Student: How does a binder hold a site that mixes exposed strand edges, a greasy helix, tryptophans and positive charges? That is the problem posed by this target, a lactococcin 972 family bacteriocin from Streptococcus.

The target sequence is: MKIRIKNKTLALLATVSLGFGLTTMTSIVSAEVAYPAPYPIIDEWNYGVNGNYGYSNYYVKSPNNIGSKSSITNLWGTVKSSDSQKYGWAMSSSTKSWNDVRLNAHWNYFKF

The starting minibinder, 75 residues long, is: QSFEFDVSPELADILLRIQYLLDNAPPDEPRYDAGEPSPERRRLGREYDATIGRLRRFMDDPENRAAVERVAAAA

Predicted complex (target, then binder):
């Protein structure tokens, strides 16, 4: 049966079938800084993801009754790492597993 | 970019289903409450996990594993 397969599907297949047990290559993770929460929340989000590793560090600086959450998920929202802090940085990081498509970094805040 | 392969009907169904799921993955949600993905994202994720499981069981047969590895080598 003849089928057409895109490059990204082939890359996943190679990871699933050929990449098991291979050394993970450490790549430079591009560090990003953002301030995503709406006014009047003062925050900072430091995050970075590459094909092998991801981190998400989130901190609500003000007001002092808002806590911080961070997480790393795979493409489908499966949690690889999470953290929640009333005070201080919420810090999450994970390596990519063989059956993940990619990692995503996330932030949130919560009242307490 | 895409490539053409001549494969068994079962392998074709597995690969085309994986490709469909990757093509239809929902956009990222940077603000996210862990453990609460949308119903659509959860449904697609369950289908992906099942299809990957099906691929792994397919590869338990050595001839099937060789076919998968032949396709993967094109990457």
């Amino acid at each position: 049966m003849k089928i057409r397969i895109k490059n990204k599907t082939l890359a996943l297949l190679a990871t699933v079938s050929l990449g098991f047990g291979l050394t993970t290559m450490t790549s430079i993770v591009s560090a990003e800084v953002a301030y995503p929460a709406p006014y009047p929340i003062i925050d900072e989000w430091n995050y970075g993801v590459n094909g092998n590793y991801g981190y998400s560090n989130y901190y609500v600086k003000s007001p002092n009754n808002i806590g911080s959450k961070s997480s790393i998920t795979n493409l489908w929202g499966t949690v690889k790492s999470s953290d929640s802090q009333k005070y201080g940085w919420a810090m999450s990081s994970s390596t990519k597993s063989w059956n993940d498509v990619r990692l995503n970094a996330h932030w949130n805040y919560f009242k307490f | 970019q895409s490539f053409e392969f001549d494969v068994s009907p079962e392998l074709a169904d597995i690969l085309l289903r994986i490709q469909y799921l990757l093509d239809n993955a929902p956009p990222d949600e940077p603000r996210y409450d862990a453990g609460e993905p949308s119903p659509e994202r959860r449904r697609l994720g369950r289908e992906y996990d099942a299809t990957i499981g099906r691929l792994r069981r397919f590869m338990d047969d050595p001839e099937n594993r060789a076919a998968v590895e032949r396709v993967a080598a094109a990457a």

Tutor: It has to combine backbone hydrogen bonds with suitable nonpolar and charged side chains, here drawn from a strand, three helices and a long loop. Every structure and binding outcome we discuss is a prediction from a modeled complex, not a measurement.

Student: Binder Phe5 pairs its backbone with target Ile3 and rests against Ile5 and Leu10. What does F5Y do?

Tutor: Predicted binding is about the same, so the starting design remains our baseline. Tyrosine keeps those contacts, and its hydroxyl appears to find no partner.

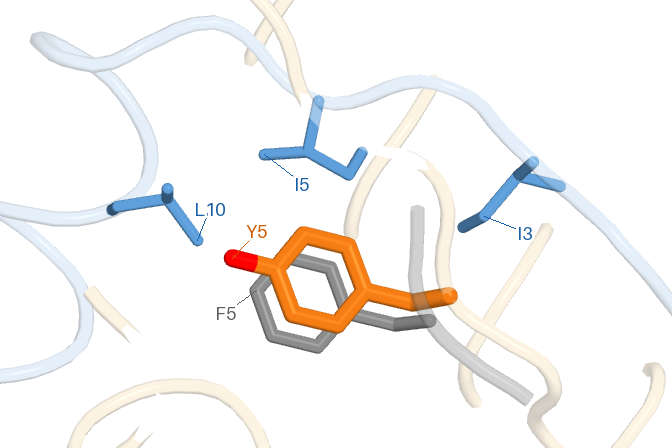
F5Y, with the old side chain gray, the new one orange, and target Ile3, Ile5 and Leu10 blue. Throughout, dashed lines are the polar contacts of just the one model drawn; a bond that most other predictions lack is treated as absent in the text.

Student: What about Q1H+L44I? Binder Gln1 shares a backbone hydrogen bond with target Asn7, and binder Leu44 touches target Trp76.

Tutor: This variant is expected to be a far weaker binder and is dropped. It cannot be placed reliably on the target, so contacts offer no explanation, and neither mutation can be singled out.

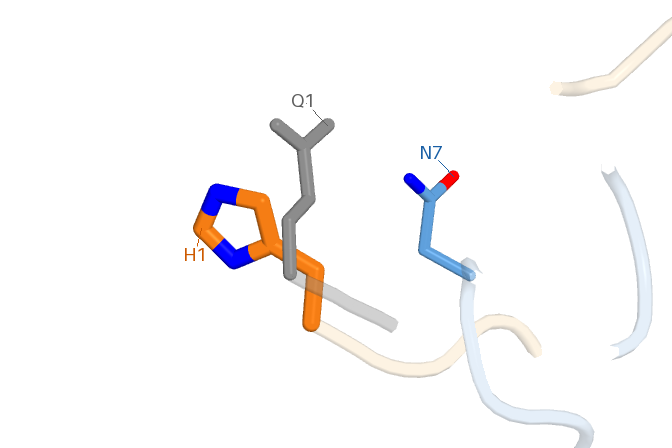
Q1H beside target Asn7.

Student: In the binder's long loop, Asp28 forms a salt bridge with target Arg102 and a hydrogen bond with Asn104. How does D28W fare?

Tutor: It is predicted to strengthen binding and becomes the baseline. Tryptophan lies against target Trp45, Tyr47 and Asn104 and hydrogen-bonds to the Ala105 backbone. Covering that aromatic patch probably repays the loss of the salt bridge.

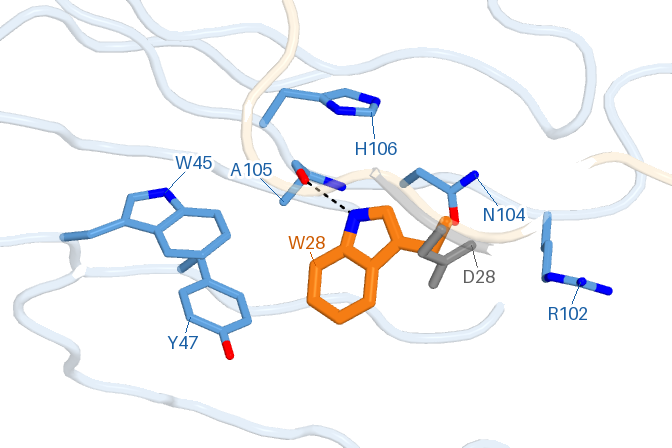
D28W among target Trp45, Tyr47, Arg102, Asn104 and Ala105.

Student: F5Y+Y32L repeats the strand mutation and replaces binder Tyr32, which touches target Thr73 and His106 and hydrogen-bonds to the backbones of Gly77 and Trp107. What happens?

Tutor: The pair is computed to be roughly neutral and is not kept. Leucine retains the contact with target His106 and the backbone bond to Trp107, suggesting that another sizable nonpolar residue can serve here.

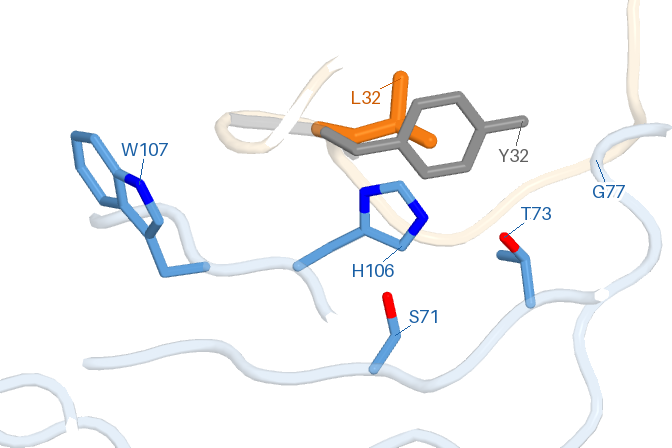
Y32L near target Thr73, Gly77, His106 and Trp107.

Student: And F3V? Binder Phe3 pairs with the backbone of target Ile5 and leans on Leu10.

Tutor: Expected binding hardly moves, and the baseline stays. Valine suits strands and preserves both interactions, so the ring seems dispensable.

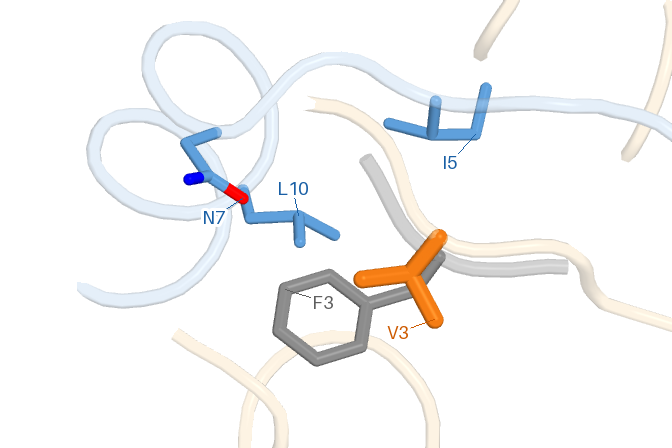
F3V with target Ile5, Asn7 and Leu10.

Student: Next door, binder Glu4 lies against target Lys2. Does E4L matter?

Tutor: It is predicted to leave binding much as it was, and is not adopted. Leucine touches target Arg4 instead, apparently an even trade.

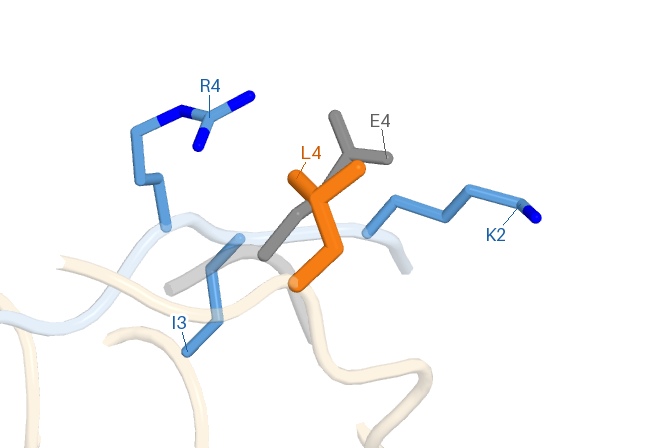
E4L alongside target Lys2, Ile3 and Arg4.

Student: Binder Asp33 has a salt bridge to target Lys69, while binder Pro37 sits against target Gly77. What comes of D33E+P37Q?

Tutor: The variant is expected to be a stronger binder, and both mutations enter the baseline. Glutamate keeps the salt bridge, lies along target Lys69 and adds a hydrogen bond to Asn108. Glutamine stays against target Gly77 while bonding to Thr78 and the Trp76 backbone. Longer polar side chains plausibly reach more partners, though the credit cannot be divided between them.

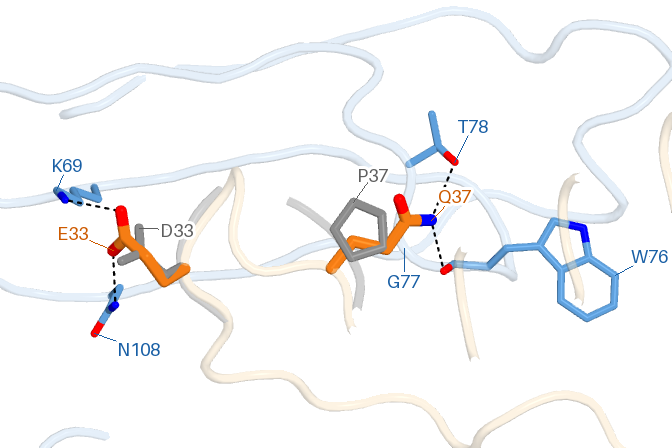
D33E+P37Q with target Lys69, Trp76, Gly77, Thr78 and Asn108.

Student: Consider R31K+Y32S. Binder Arg31 rests on target Trp107 and Tyr109 and hydrogen-bonds to Asn108 and Tyr109. Binder Tyr32 spans target Thr73, Gly77, His106 and Trp107.

Tutor: Together they are computed to be highly unfavorable and are set aside. Both new residues only graze target Trp107, and binder Trp28 leaves target Trp45 and Tyr47. The loop seems to lose its seating, through either mutation or both.

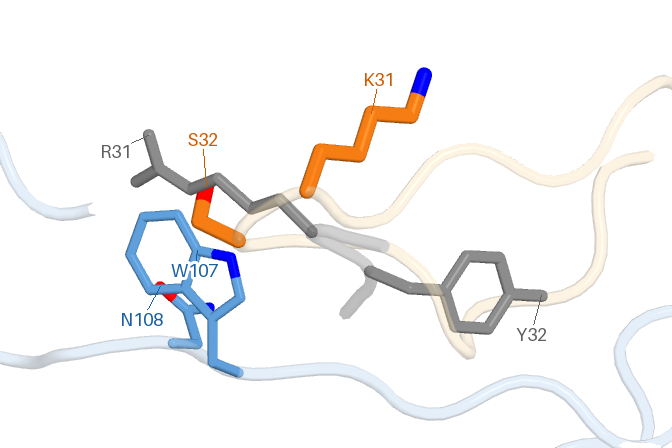
R31K+Y32S near target Trp107 and Asn108, with the old binder overlaid on the new pose.

Student: Binder Glu29 hydrogen-bonds to target His106 through its own backbone. What does E29D do?

Tutor: It is predicted to weaken binding, so glutamate stays. Aspartate keeps that bond, but binder Tyr32 loses its hydrogen bonds to target Gly77 and Trp107. Although contacts appear elsewhere, the shorter side chain may favor a loop shape that fits less well.

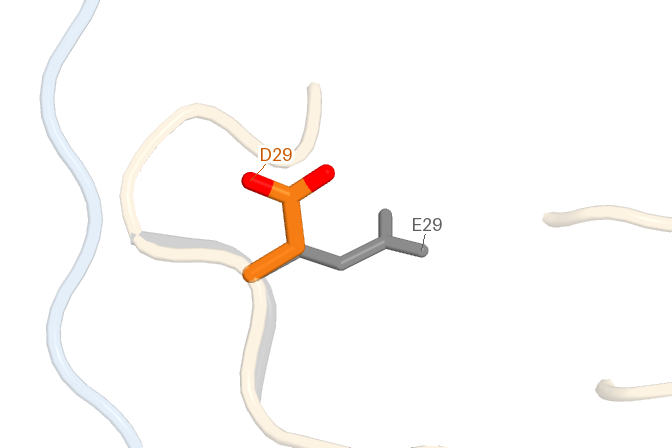
E29D, with no target residue near enough to be drawn.

Student: On the binder's second helix, Ile52 touches target Trp98. How about I52M?

Tutor: This mutation is computed to be favorable and joins the baseline. Methionine reaches target Leu12 and Asn99 as well as Trp98, and binder Tyr48 regains a hydrogen bond to the target's Asn99 backbone. A flexible, unbranched chain probably fills this space better, even though some contacts with target Leu13 and Val16 go.

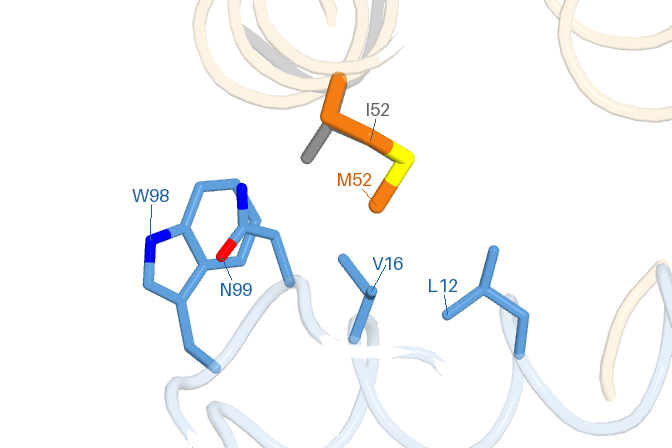
I52M among target Leu12, Val16, Trp98 and Asn99.

Student: What if Y32Q alone replaces the binder ring that lies against target Thr73, Gly77 and His106?

Tutor: The result is expected to be a weaker binder, and tyrosine is retained. Glutamine holds on to target His106 and the Trp107 backbone, while binder Gln37 loses its bond to target Thr78. Leucine kept the same partners as glutamine without an evident penalty in an earlier pair, so nonpolar bulk may be what counts.

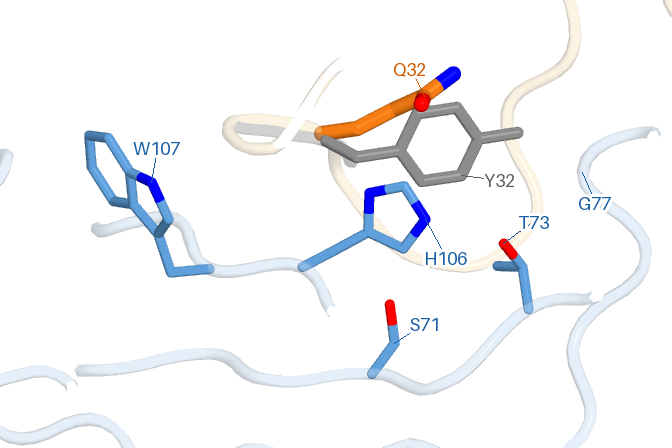
Y32Q near target Thr73, Gly77, His106 and Trp107.

Student: Binder Val7 pairs with the backbone of target Met1 and touches Ile3. What is the effect of V7L?

Tutor: Essentially none on predicted binding, so the baseline stands. Leucine makes the same contacts, which suggests that the position has some room to spare.

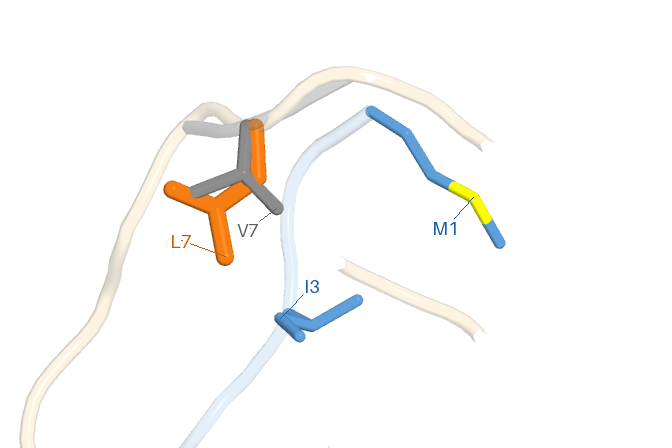
V7L beside target Met1 and Ile3.

Student: And V7L+Y48F? Binder Tyr48 nestles among target Leu12, Trp76, Asn99 and Val101, with that hydrogen bond to the Asn99 backbone.

Tutor: The combination is predicted to weaken binding greatly and is discarded. Phenylalanine keeps the same neighbors but cannot make the hydrogen bond. Because V7L alone is neutral, the missing hydroxyl is the likely cause, perhaps leaving a backbone group covered but without a partner.

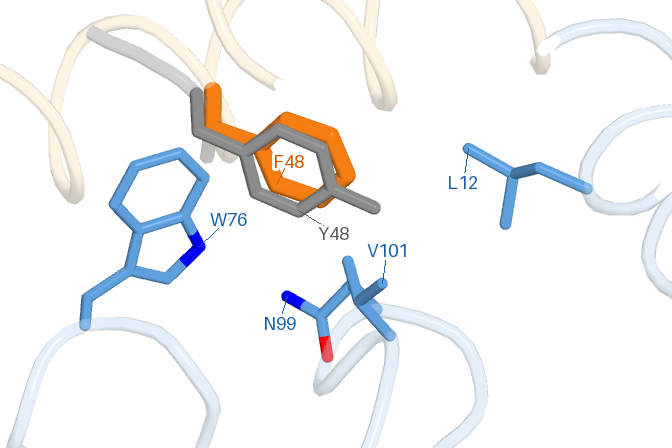
Y48F among target Leu12, Trp76, Asn99 and Val101.

Student: Binder Ala25 touches target Leu75 and Trp76, and binder Trp28 covers target Trp45, Tyr47 and Asn104. How does A25I+W28L compare?

Tutor: It is computed to be strongly unfavorable, and neither mutation is kept. Isoleucine has alanine's partners, but leucine sits by target Gly77 and His106, away from the aromatic patch and the Ala105 backbone. That departure is a plausible cause, though the extra bulk at binder position 25 may contribute.

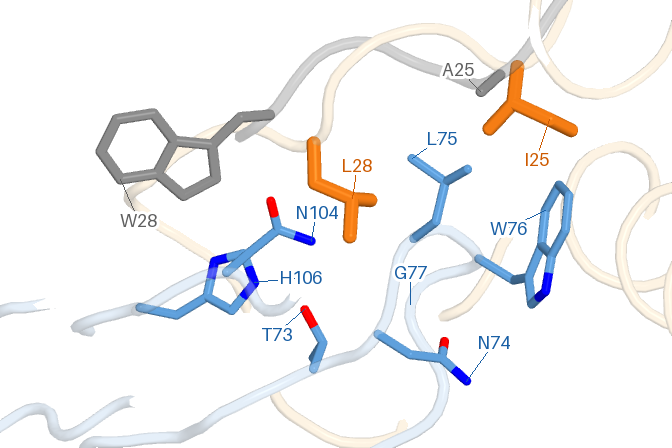
A25I+W28L with target Leu75, Trp76, Gly77, Asn104 and His106.

Student: Gly45, in the binder's second helix, only brushes target Trp76. What does G45L bring?

Tutor: This variant is expected to be a much weaker binder, so glycine remains. Leucine does contact target Trp76, but binder Asp49 loses its hydrogen bond to target Asn99. Having no side chain here may let the helix approach closely.

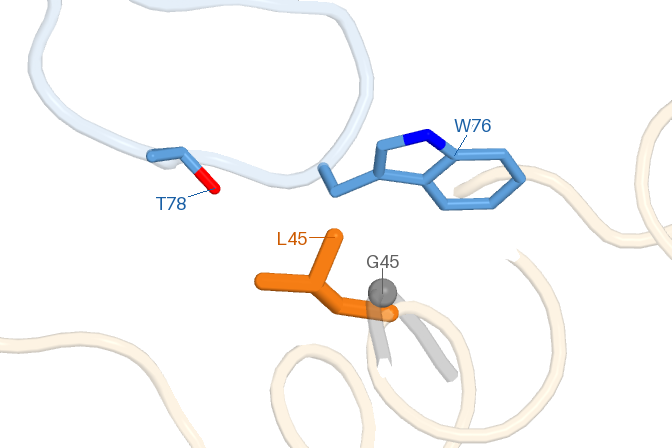
G45L next to target Trp76 and Thr78.

Student: What about R31N, given binder Arg31's contacts with target Trp107, Asn108 and Tyr109?

Tutor: It is predicted to weaken binding and is not carried forward. Asparagine still touches target Trp107 but makes neither of arginine's hydrogen bonds, presumably because it is too short.

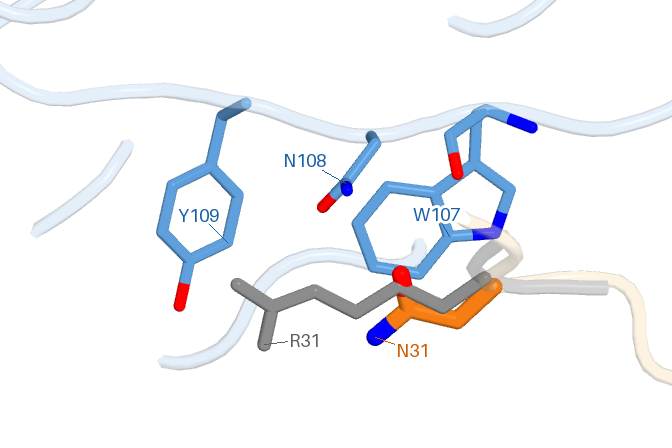
R31N facing target Trp107, Asn108 and Tyr109.

Student: In the binder's third helix, Ala74 scarcely reaches target Leu10. What happens with A74H?

Tutor: Computed binding is about level, and the baseline is unchanged. Histidine makes equally marginal contact, so this position probably lies at the fringe of the interface.

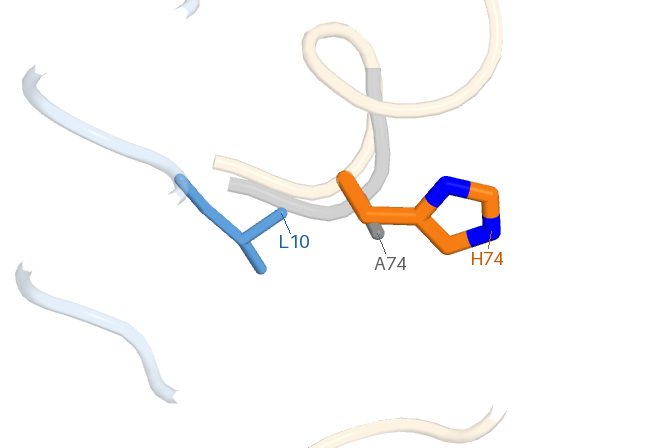
A74H near target Leu10.

Student: W28H puts a different aromatic ring where binder Trp28 meets target Trp45, Tyr47, Asn104 and Ala105. How does it fare?

Tutor: It is computed to be very unfavorable, so tryptophan stays. Histidine keeps the contact with target Asn104 and the bond to the Ala105 backbone, but misses Trp45 and Tyr47. Binder Gln37 also loses its hydrogen bonds. Tryptophan's broad surface therefore seems to matter beyond its ability to donate a hydrogen bond.

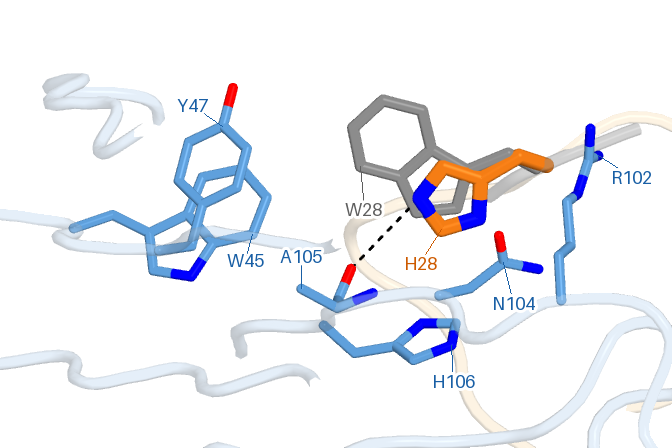
W28H among target Trp45, Tyr47, Asn104 and Ala105.

Student: Binder Pro30 rests on target Trp45, and its backbone hydrogen-bonds to target His106 and Trp107. What does P30V do?

Tutor: It is predicted to weaken binding sharply and is rejected. Valine merely skims target Ala105 and His106, and binder Trp28 loses the aromatic patch and its hydrogen bond. Proline's rigid ring likely holds the loop in the shape those contacts need.

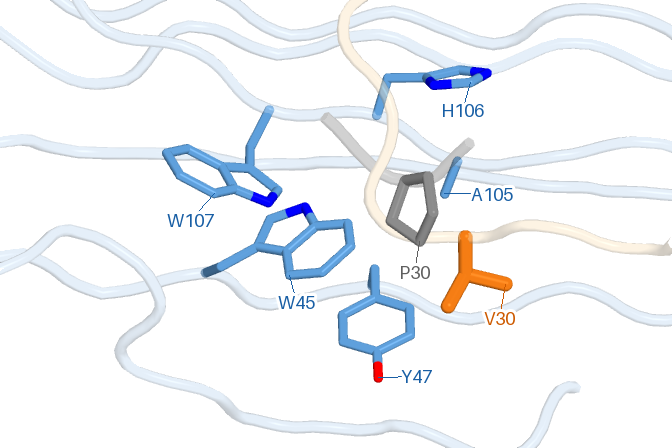
P30V with target Trp45, Tyr47, Ala105, His106 and Trp107.

Student: Which design comes out best overall?

Tutor: The one carrying D28W+D33E+P37Q+I52M. It is expected to be a far stronger binder than the starting design, and its interface is modeled with confidence.

Its sequence is: QSFEFDVSPELADILLRIQYLLDNAPPWEPRYEAGEQSPERRRLGREYDATMGRLRRFMDDPENRAAVERVAAAA

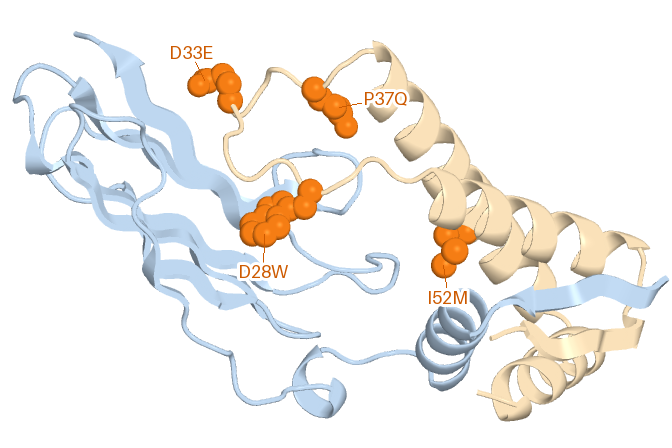
The whole final complex, with the target pale blue, the binder pale orange and the mutated side chains as orange spheres.

Student: So what does this target want from a binder?

Tutor: The predictions favor a well-shaped loop along target Asn104 to Tyr109. In the binder, that means a large aromatic at 28 to cover target Trp45 and Tyr47, glutamate at 29, proline at 30, arginine's reach at 31 and a bulky, largely nonpolar residue at 32. Longer polar side chains at 33 and 37 are favored as a pair. On the binder's second helix, the preferences are glycine at 45, tyrosine at 48 for its hydrogen bond, and flexible, nonpolar methionine at 52.

The binder's strand pairs with the target's first strand through the backbone and tolerates the mutations tried at 3, 4, 5 and 7. What the predictions discourage is shortening the loop's side chains at 28, 29 or 31, making 32 small or polar, replacing Pro30, crowding position 45, or removing the hydroxyl from binder Tyr48.